# Designing a minibinder for the RQC P-site tRNA stabilizing factor

The target is the RQC P-site tRNA stabilizing factor from Bacillota, a small protein involved in bacterial ribosome quality control. Its site comprises a loop rich in lysine and arginine, the adjoining helices and a turn between strands.

Target sequence: MRLDKYLKTARILKRRTVSKELADQQRVYVNGKVAKPSTDVKIGDEIRVLFGYRELSVRVLMLQKQVNKNDAALMFEVLEEKIIKKDAPNNG

The starting binder is a helical protein of 86 residues: QLKALRERYVKKLSKDVRKAAEIVLKAKKKGRREADKDPYTYGMIAFELEKAISDEDVDILEEDKEFNELMKIALYADYKLIKLNQ

Predicted structure:
């Protein structure tokens, strides 16, 4: 499954333009390698996203093309979530 | 119609982030310069909008060039701040 479609379906990055821009800026990784929106994603892959002053790492659990928003969290397991900066959004 | 939807989401932004978004929408060159000076506030545009956009509206707003340009400037600011902290 395309990385950009996976991220949208899992509601990790809902907008395709966001996924594209982050990938162009080398802020999205699959299994430790910088990824493209077209990168193929498989069950068991590790995805890392740098966005909103956070580093989010997830493991792919499910590759369904369509999932409702209530079930989106079933598509992945959070491996790590790290704040890159002290004044991250939780201060707002 | 797209303008009205875009404005609805801009109004959902926190006070300072909304002001930044309005600057970008009014004058892109000024918005880019201000984003360089205050990458935190301008970067928050991207985060707050990504969090707020509903499933229903996300595909509609993908067709809005003004919204996409706002996001592009905001993501540049977010990127700049990430690089400064690494």
């Amino acid at each position: 499954m395309r990385l950009d479609k996976y991220l949208k379906t899992a509601r990790i990055l809902k907008r395709r333009t966001v996924s594209k821009e982050l990938a162009d800026q080398q802020r999205v990784y699959v299994n430790g390698k910088v990824a493209k929106p077209s990168t193929d994603v498989k069950i068991g892959d590790e995805i890392r996203v740098l966005f909103g002053y956070r580093e989010l790492s997830v493991r792919v659990l499910m590759l369904q093309k369509q999932v409702n928003k209530n079930d989106a969290a079933l598509m992945f397991e959070v491996l790590e979530e790290k704040i890159i900066k002290k004044d991250a959004p939780n201060n707002g | 119609q797209l303008k009205a939807l875009r404005e609805r989401y801009v109004k959902k932004l926190s006070k300072d982030v909304r002001k930044a978004a309005e600057i970008v929408l009014k004058a892109k060159k000024k918005g880019r310069r201000e984003a360089d000076k205050d990458p935190y506030t301008y970067g928050m545009i991207a985060f707050e909008l990504e969090k707020a956009i509903s499933d229903e509206d996300v595909d509609i707003l993908e067709e809005d060039k003004e919204f996409n340009e706002l996001m592009k400037i905001a993501l540049y600011a977010d990127y700049k701040l990430i690089k400064l902290n690494q």

All structures and effects on binding described here come from computational prediction, not from laboratory measurement. Each mutant is made from and compared with the parent sequence, meaning the best design so far. Mutations are always in the binder, and target residues are identified as such.

## The strand turn and the surface around target Arg27

Do Phe47→Tyr and Tyr79→Ile weaken the modelled interaction between binder and target?

Prediction: No, the interaction tightens, and both mutations are carried forward. Tyr47 keeps the ring's contacts with target Phe51 and Gly52 and also reaches target Arg54. Ile79 still touches target Gln25 but trades packing against target Arg27 for a backbone hydrogen bond, while binder Asp78 loses its salt bridge to that arginine. Either mutation could account for the gain.

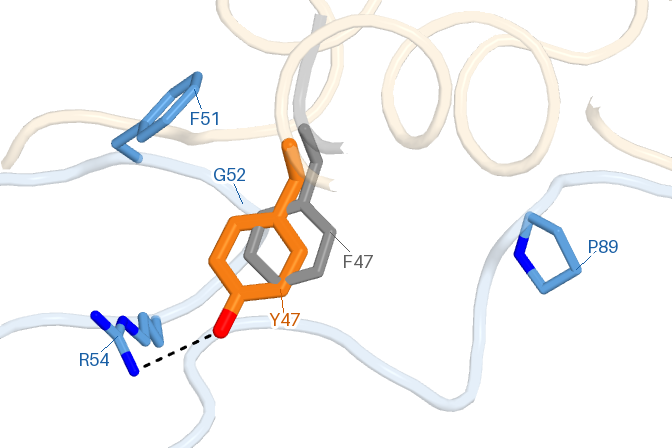
Phe47→Tyr beside target Phe51, Gly52 and Arg54, with the old side chain gray, the new one orange and target residues blue. These views use one predicted model apiece and draw its polar contacts as dashes; the discussion ignores those that don't recur across predictions.

How would Met71→Glu, Ile82→Asn and Gln86→Glu change the binder's engagement with the target?

Prediction: They strengthen engagement, and this mutant becomes the parent sequence. Glu71 forms a salt bridge with target Arg15, where methionine only packed. Asn82 exchanges packing against target Arg27, Leu50 and Tyr53 for a hydrogen bond to that arginine, which also pairs with Glu86 at a previously idle position. Matching the target's positive charges probably helps.

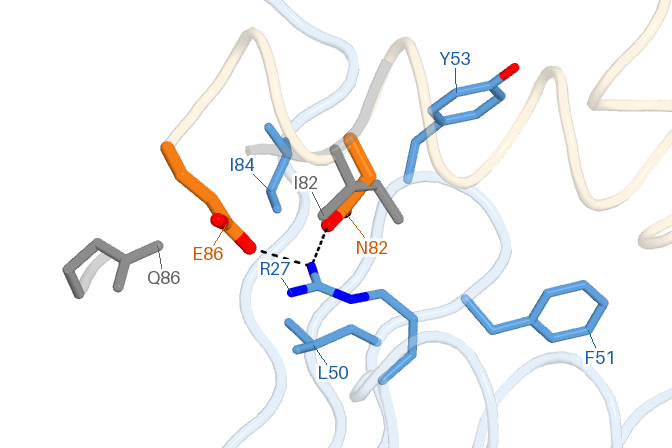
Ile82→Asn and Gln86→Glu near target Arg27, Leu50 and Tyr53.

Is it correct to expect the mutant with Tyr40→Arg and Val58→Tyr to outperform the parent sequence?

Prediction: No, it underperforms by a wide margin and is dropped. Arg40 preserves the contacts with target Tyr53, but Tyr58 lies against target Arg15 without valine's backbone hydrogen bond. Binder Ile53 and Glu62 also lose contacts in this region, suggesting that the larger ring may disturb its neighbours.

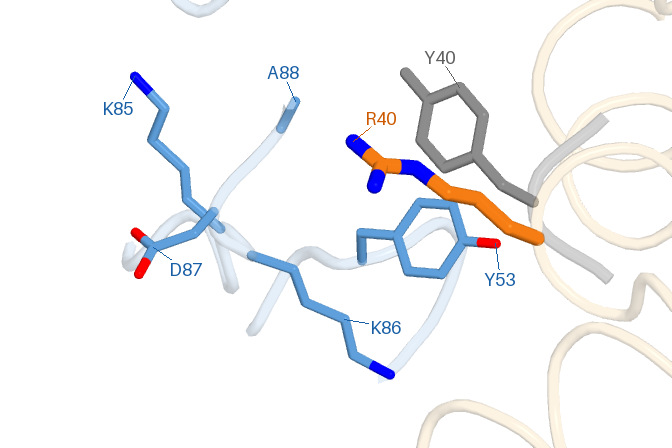
Tyr40→Arg with target Tyr53, Lys85 and Lys86.

Is the Glu86→Val mutant predicted to be a stronger binder than the parent sequence?

Prediction: No, it is weaker, so Glu86 stays. Valine cannot form the salt bridge with target Arg27 and finds no lasting contact of its own. Because this mutation is made alone, it supports a role for the negative charge at the binder's tip.

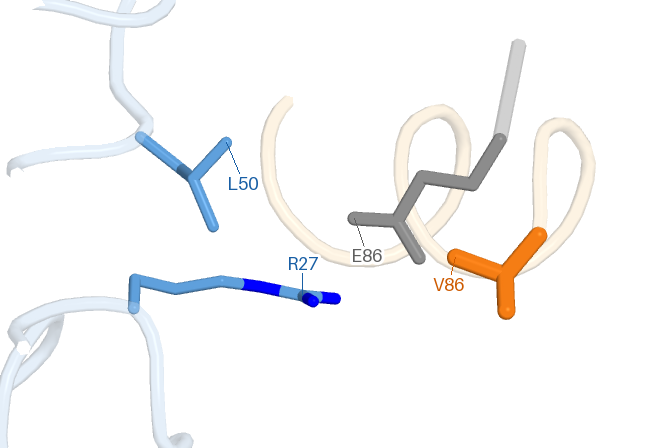
Glu86→Val with target Arg27 and Leu50.

## The target helix and its flanking loops

Does Leu75→Asp weaken the computed interaction?

Prediction: Yes, severely, and the mutation is discarded. Leu75 nestles among target Val18, Glu21, Leu22 and Phe51, whereas the aspartate mutant cannot be placed reliably. A short, charged side chain probably pays a high price for shedding water in this largely hydrophobic patch, especially beside a glutamate.

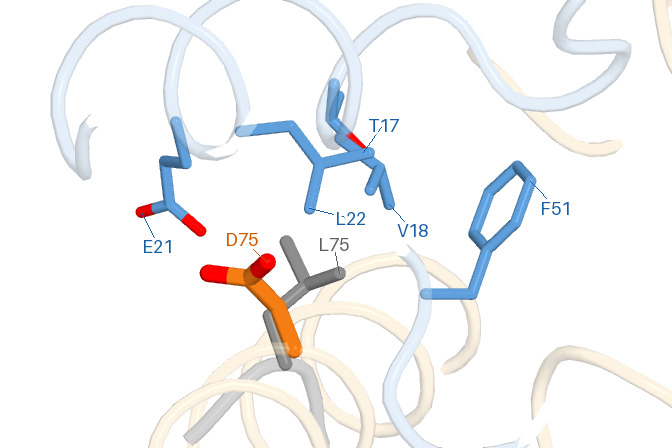
Leu75→Asp among target Val18, Glu21, Leu22 and Phe51.

How would Leu75→Tyr, Asn85→Met and Glu86→Asn alter engagement?

Prediction: They weaken it greatly, and none is kept. Tyr75 still touches target Val18 and Leu22 but loses target Glu21 and Phe51, perhaps because its ring fits poorly. Met85 rests against target Ile84, which asparagine only grazed, and Asn86 gives up the salt bridge to target Arg27. Both losses may contribute.

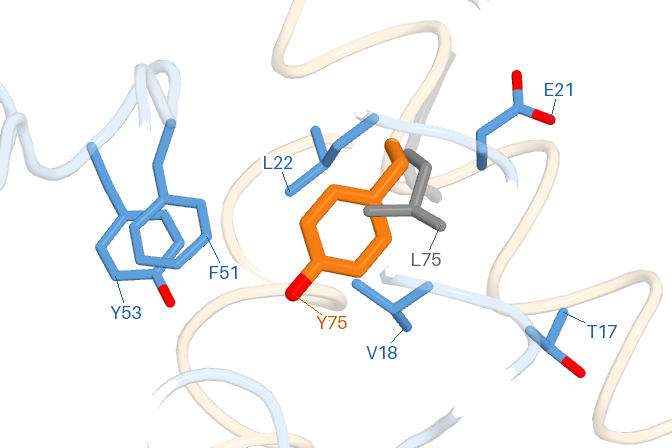
Leu75→Tyr with target Val18, Leu22, Phe51 and Tyr53.

Is it fair to expect Glu50→Phe, Asp55→Lys and Asp78→Arg together to improve on the parent sequence?

Prediction: No, the mutant falls far short and is set aside. It has no dependable bound arrangement. In the parent sequence, Glu50 hydrogen-bonds to the backbone of target Lys14, Asp55 pairs with target Arg11, and Asp78 bonds to the backbone of target Gly52 and Tyr53. Replacing these acids plausibly removes anchors while adding repulsion from a basic surface.

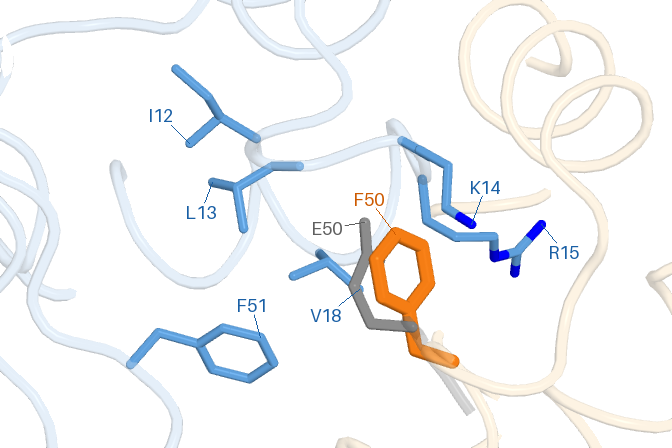
Glu50→Phe overlaid on the parent pose, near target Leu13, Lys14 and Phe51.

Is the mutant carrying Glu62→Lys, Phe67→Met and Glu71→Lys expected to bind more strongly?

Prediction: No, it binds much more weakly, and the parent sequence stands. All three original residues contact target Arg15, the glutamates through salt bridges. The mutant's position is uncertain, but lysines here would be likely to repel that arginine.

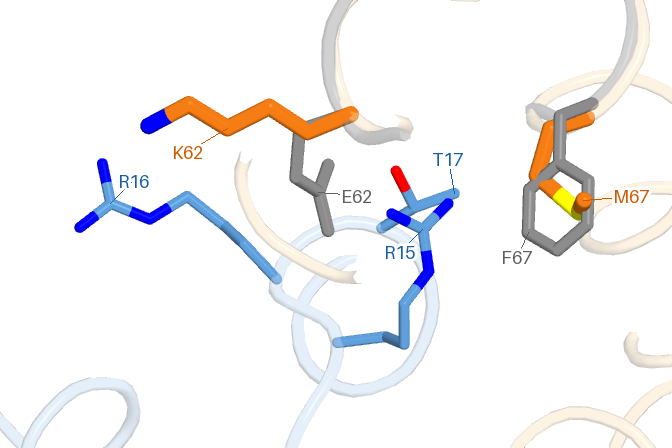
Glu62→Lys and Phe67→Met superimposed on the parent pose, with target Arg15, Arg16 and Thr17.

Do Ala46→Val and Ile79→Leu loosen the modelled interaction?

Prediction: Yes, markedly, and neither is retained. Val46 touches target Phe51 just as alanine does. Leu79 keeps target Gln25 and Arg27 but misses target Leu22, while binder Glu50 gains contacts. These modest shifts do not readily explain so large a decline.

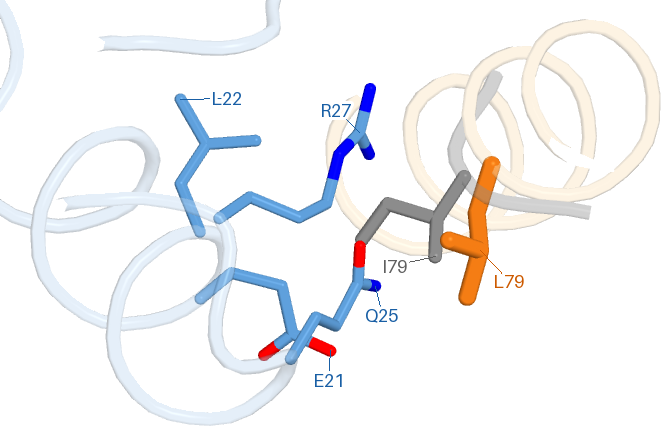
Ile79→Leu beside target Leu22, Gln25 and Arg27.

What would Glu62→Asp and Leu75→Tyr do to engagement with the target?

Prediction: They sharply weaken it, so both are dropped. No trustworthy complex emerges. Aspartate keeps the charge but may be too short to reproduce Glu62's salt bridge to target Arg15 and hydrogen bonds to target Arg16 and Thr17. Tyrosine again replaces the well-packed Leu75, so the shorter acid cannot be singled out.

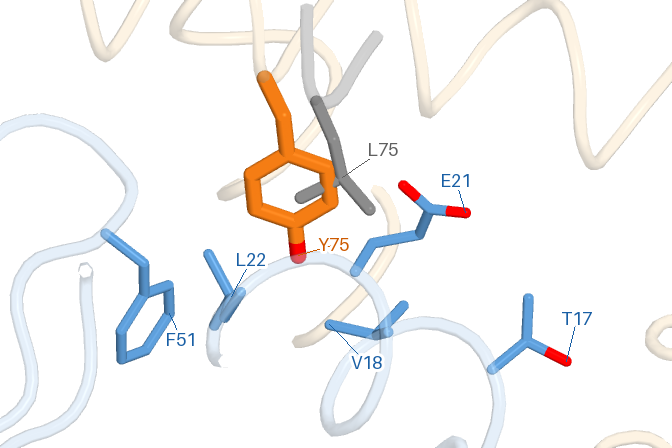
Leu75→Tyr with target Thr17, Val18, Leu22 and Phe51.

Is it correct to say that the Ile79→Arg mutant outperforms the parent sequence in predicted binding?

Prediction: No, it does far worse, and Ile79 remains. Isoleucine lies against target Leu22, Gln25 and Arg27, of which arginine keeps only the glutamine. A restored salt bridge from binder Asp78 to target Arg27 does not compensate. This spot appears to suit a compact hydrophobic side chain better than a long, positive one.

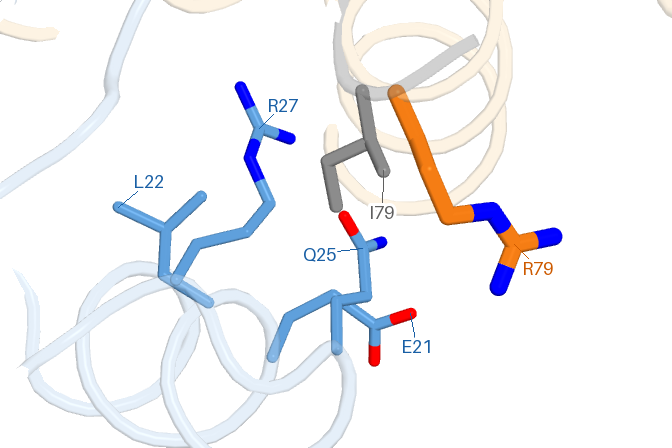
Ile79→Arg near target Glu21, Leu22, Gln25 and Arg27.

Do Lys51→Glu and Asp78→Pro yield a stronger predicted binder?

Prediction: No, a much weaker one, which is not kept. Glu51 removes a positive charge near target Arg54 but only brushes target Lys14. Pro78 touches target Gly52 without aspartate's hydrogen bonds to the target backbone. Proline may also distort the binder helix, although its effect is not isolated here.

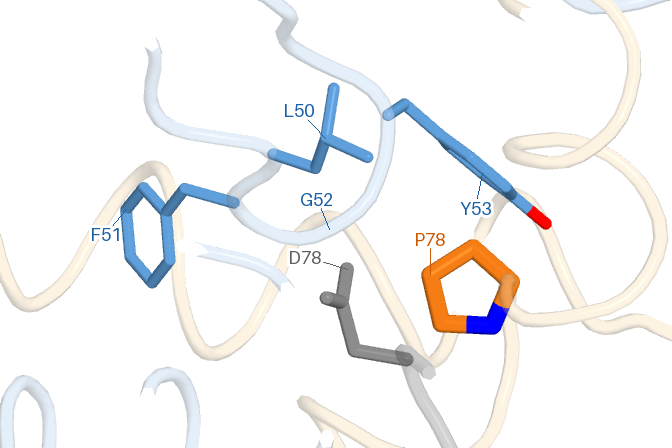
Asp78→Pro beside target Phe51, Gly52 and Tyr53.

Does Lys72→Leu weaken the modelled interaction with the target?

Prediction: No, the interaction tightens, and Leu72 joins the parent sequence. Lysine packs against target Thr17, while leucine touches both that residue and target Glu21. Polar residues have nonpolar carbons too, and leucine may cover these more effectively.

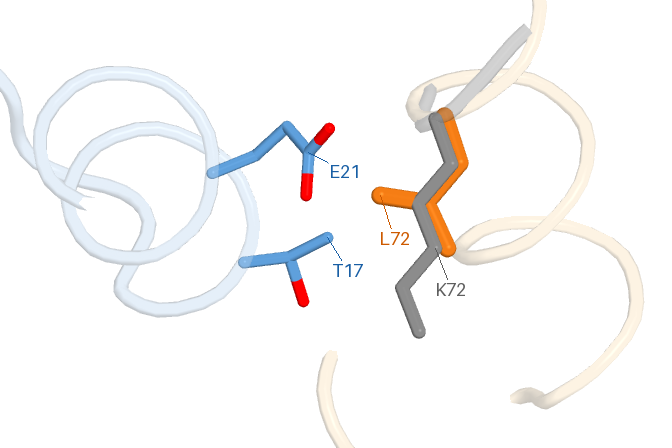
Lys72→Leu with target Thr17 and Glu21.

## The basic loop and the edges of the site

How would Glu50→Lys, Leu72→Ala and Asp78→Ser affect engagement?

Prediction: Engagement falls steeply, and none is carried forward. The mutant has no well-defined position on the target. Lysine probably cannot replace Glu50's hydrogen bonds to the backbone of target Lys14 and Arg15. Alanine offers target Thr17 and Glu21 less surface, and serine may not reach target Gly52 as aspartate does.

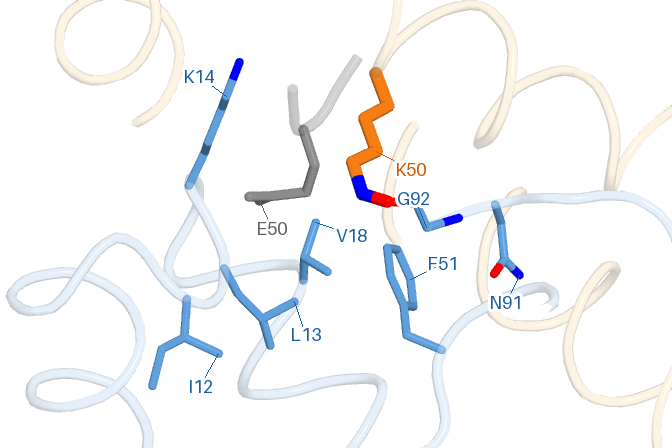
Glu50→Lys near target Leu13, Lys14, Val18 and Phe51.

Is it accurate to say that Ile53→Trp, Ile79→Leu and Leu81→Met improve predicted binding?

Prediction: No, this mutant greatly underperforms and is discarded. In the parent sequence, Ile53 meets target Lys14 and Arg15, Ile79 lies against the target helix, and Leu81 touches target Tyr53 and Lys86. The mutant's contacts cannot be assigned reliably. Tryptophan may crowd the loop, but Leu79 also appears in an earlier unfavorable pair.

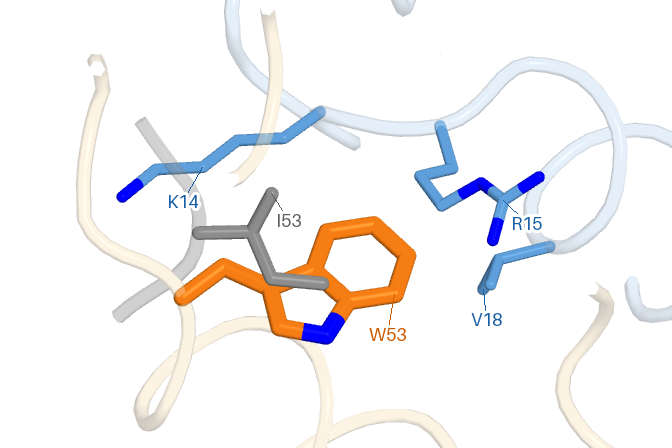
Ile53→Trp with target Lys14, Arg15 and Val18.

Is the mutant with Tyr40→Leu and Leu61→Met a stronger binder in the model?

Prediction: No, it is far weaker, leaving the parent sequence unchanged. Tyr40 contacts target Tyr53 and Pro89, while Leu61 only skims target Arg15. Losing the aromatic ring could matter, but without a credible mutant complex the cause remains open.

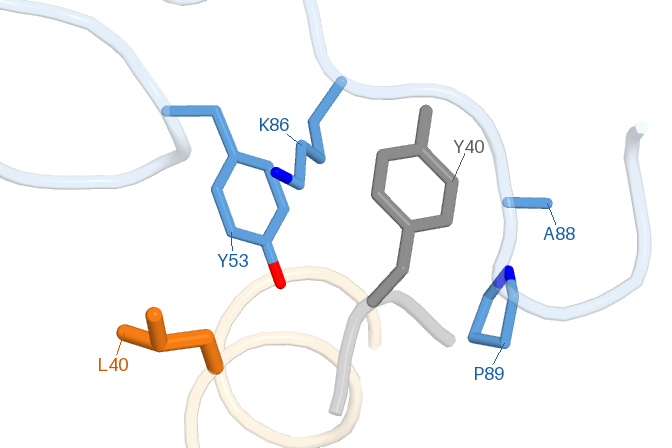
Tyr40→Leu laid over the parent pose, beside target Tyr53, Lys86 and Pro89.

Do Met44→Val and Leu61→Asp weaken the computed interaction?

Prediction: Yes, greatly, so neither is adopted. Local contacts change little: Val44 still meets target Tyr53, and Asp61 remains at the fringe of target Arg15. However, binder Glu50 and Ile53 lose backbone hydrogen bonds to target Lys14, and binder Asp55 loses its salt bridge to target Arg11. The effect may be indirect, through the binder's own packing.

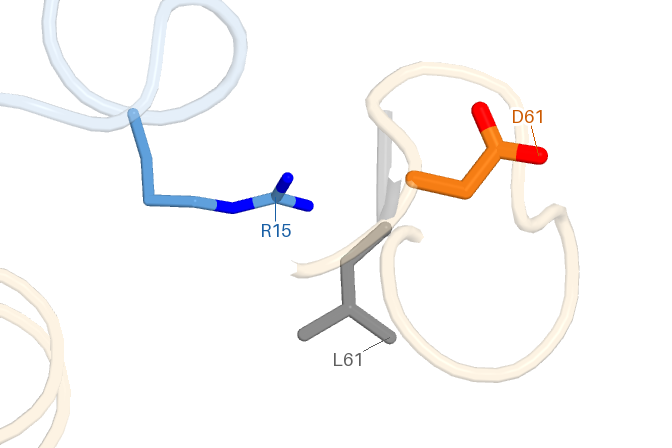
Leu61→Asp beside target Arg15.

How would Glu50→Gln, Asp55→Gly and Asp59→Pro change engagement?

Prediction: They weaken it drastically and are left behind. The model finds no convincing placement. The mutations remove the acids that meet the backbone of the target loop and pair with target Arg11 and Lys8. Glycine and proline may also destabilize their helix, so charge and folding effects cannot be separated.

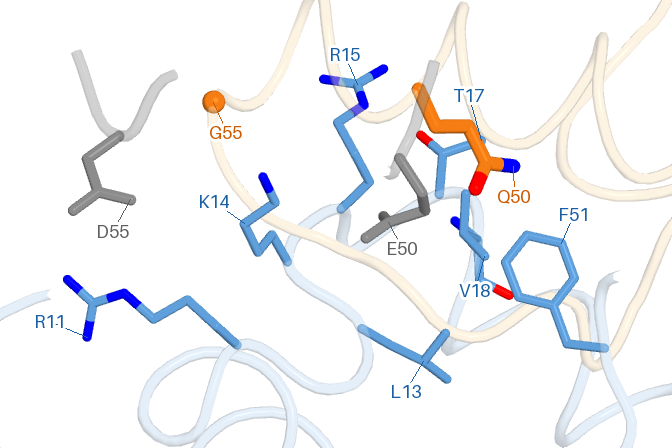
Glu50→Gln and Asp55→Gly overlaid on the parent pose, with target Arg11, Lys14 and Arg15.

Is it correct to expect the Glu71→Met mutant to outperform the parent sequence?

Prediction: No, it underperforms, and Glu71 stays. Restoring the starting methionine turns the salt bridge with target Arg15 back into simple packing, and binder Ile53 loses its contact with that arginine. This lone reversal suggests that Glu71 is useful in itself.

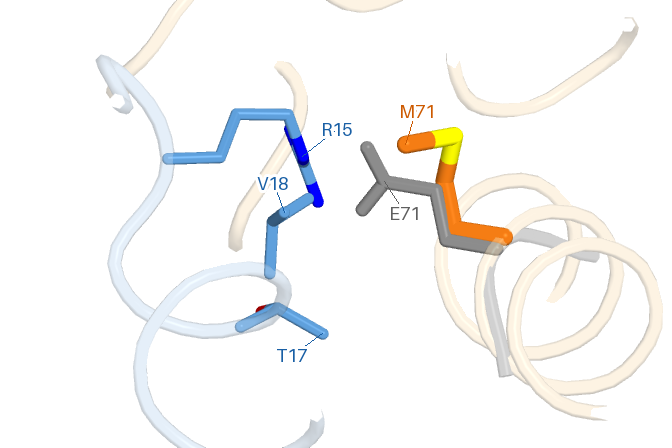
Glu71→Met near target Arg15, Thr17 and Val18.

## The interface as a whole

The best design overall is the Lys72→Leu mutant, which also inherits Phe47→Tyr, Met71→Glu, Tyr79→Ile, Ile82→Asn and Gln86→Glu. It is predicted to bind far better than the starting binder, with a confidently modelled interface.

Final sequence: QLKALRERYVKKLSKDVRKAAEIVLKAKKKGRREADKDPYTYGMIAYELEKAISDEDVDILEEDKEFNELELIALYADIKLNKLNE

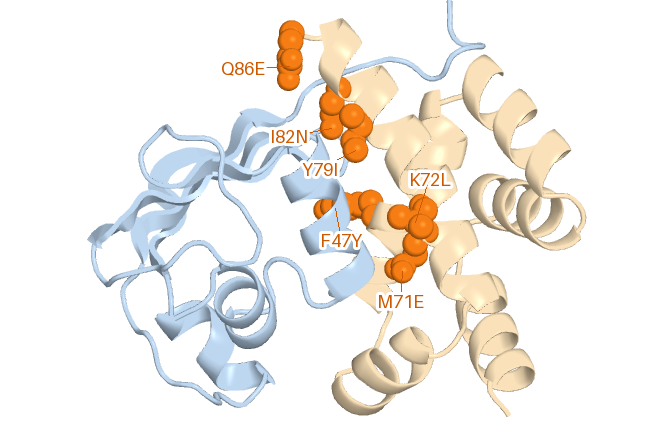
The final complex, with the target pale blue, the binder pale orange and side chains that differ from the start as orange spheres.

The predictions favor a binder that surrounds a hydrophobic contact patch with acids facing the target's positive charges. Single mutations support Glu71 opposite target Arg15 and Glu86 opposite target Arg27. Binder Glu50, Asp55, Asp59, Glu62 and Asp78 supply further salt bridges or hydrogen bonds to the target backbone, though they are varied only alongside other positions.

Along the target helix, the predictions favor branched hydrophobic side chains: Leu72 against target Thr17 and Glu21, Leu75 among target Val18, Leu22 and Phe51, and Ile79 beside target Leu22 and Gln25. At the strand turn, the aromatic rings of binder Tyr40 and Tyr47 appear suitable, on less direct evidence.

The clearest changes to avoid, according to the model, are putting charge at binder positions 75 or 79 and removing the acids at 71 or 86. Combinations that turn interface acids into bases, add bulky rings beside the basic loop or place proline in a contacting helix are also predicted to bind much more weakly.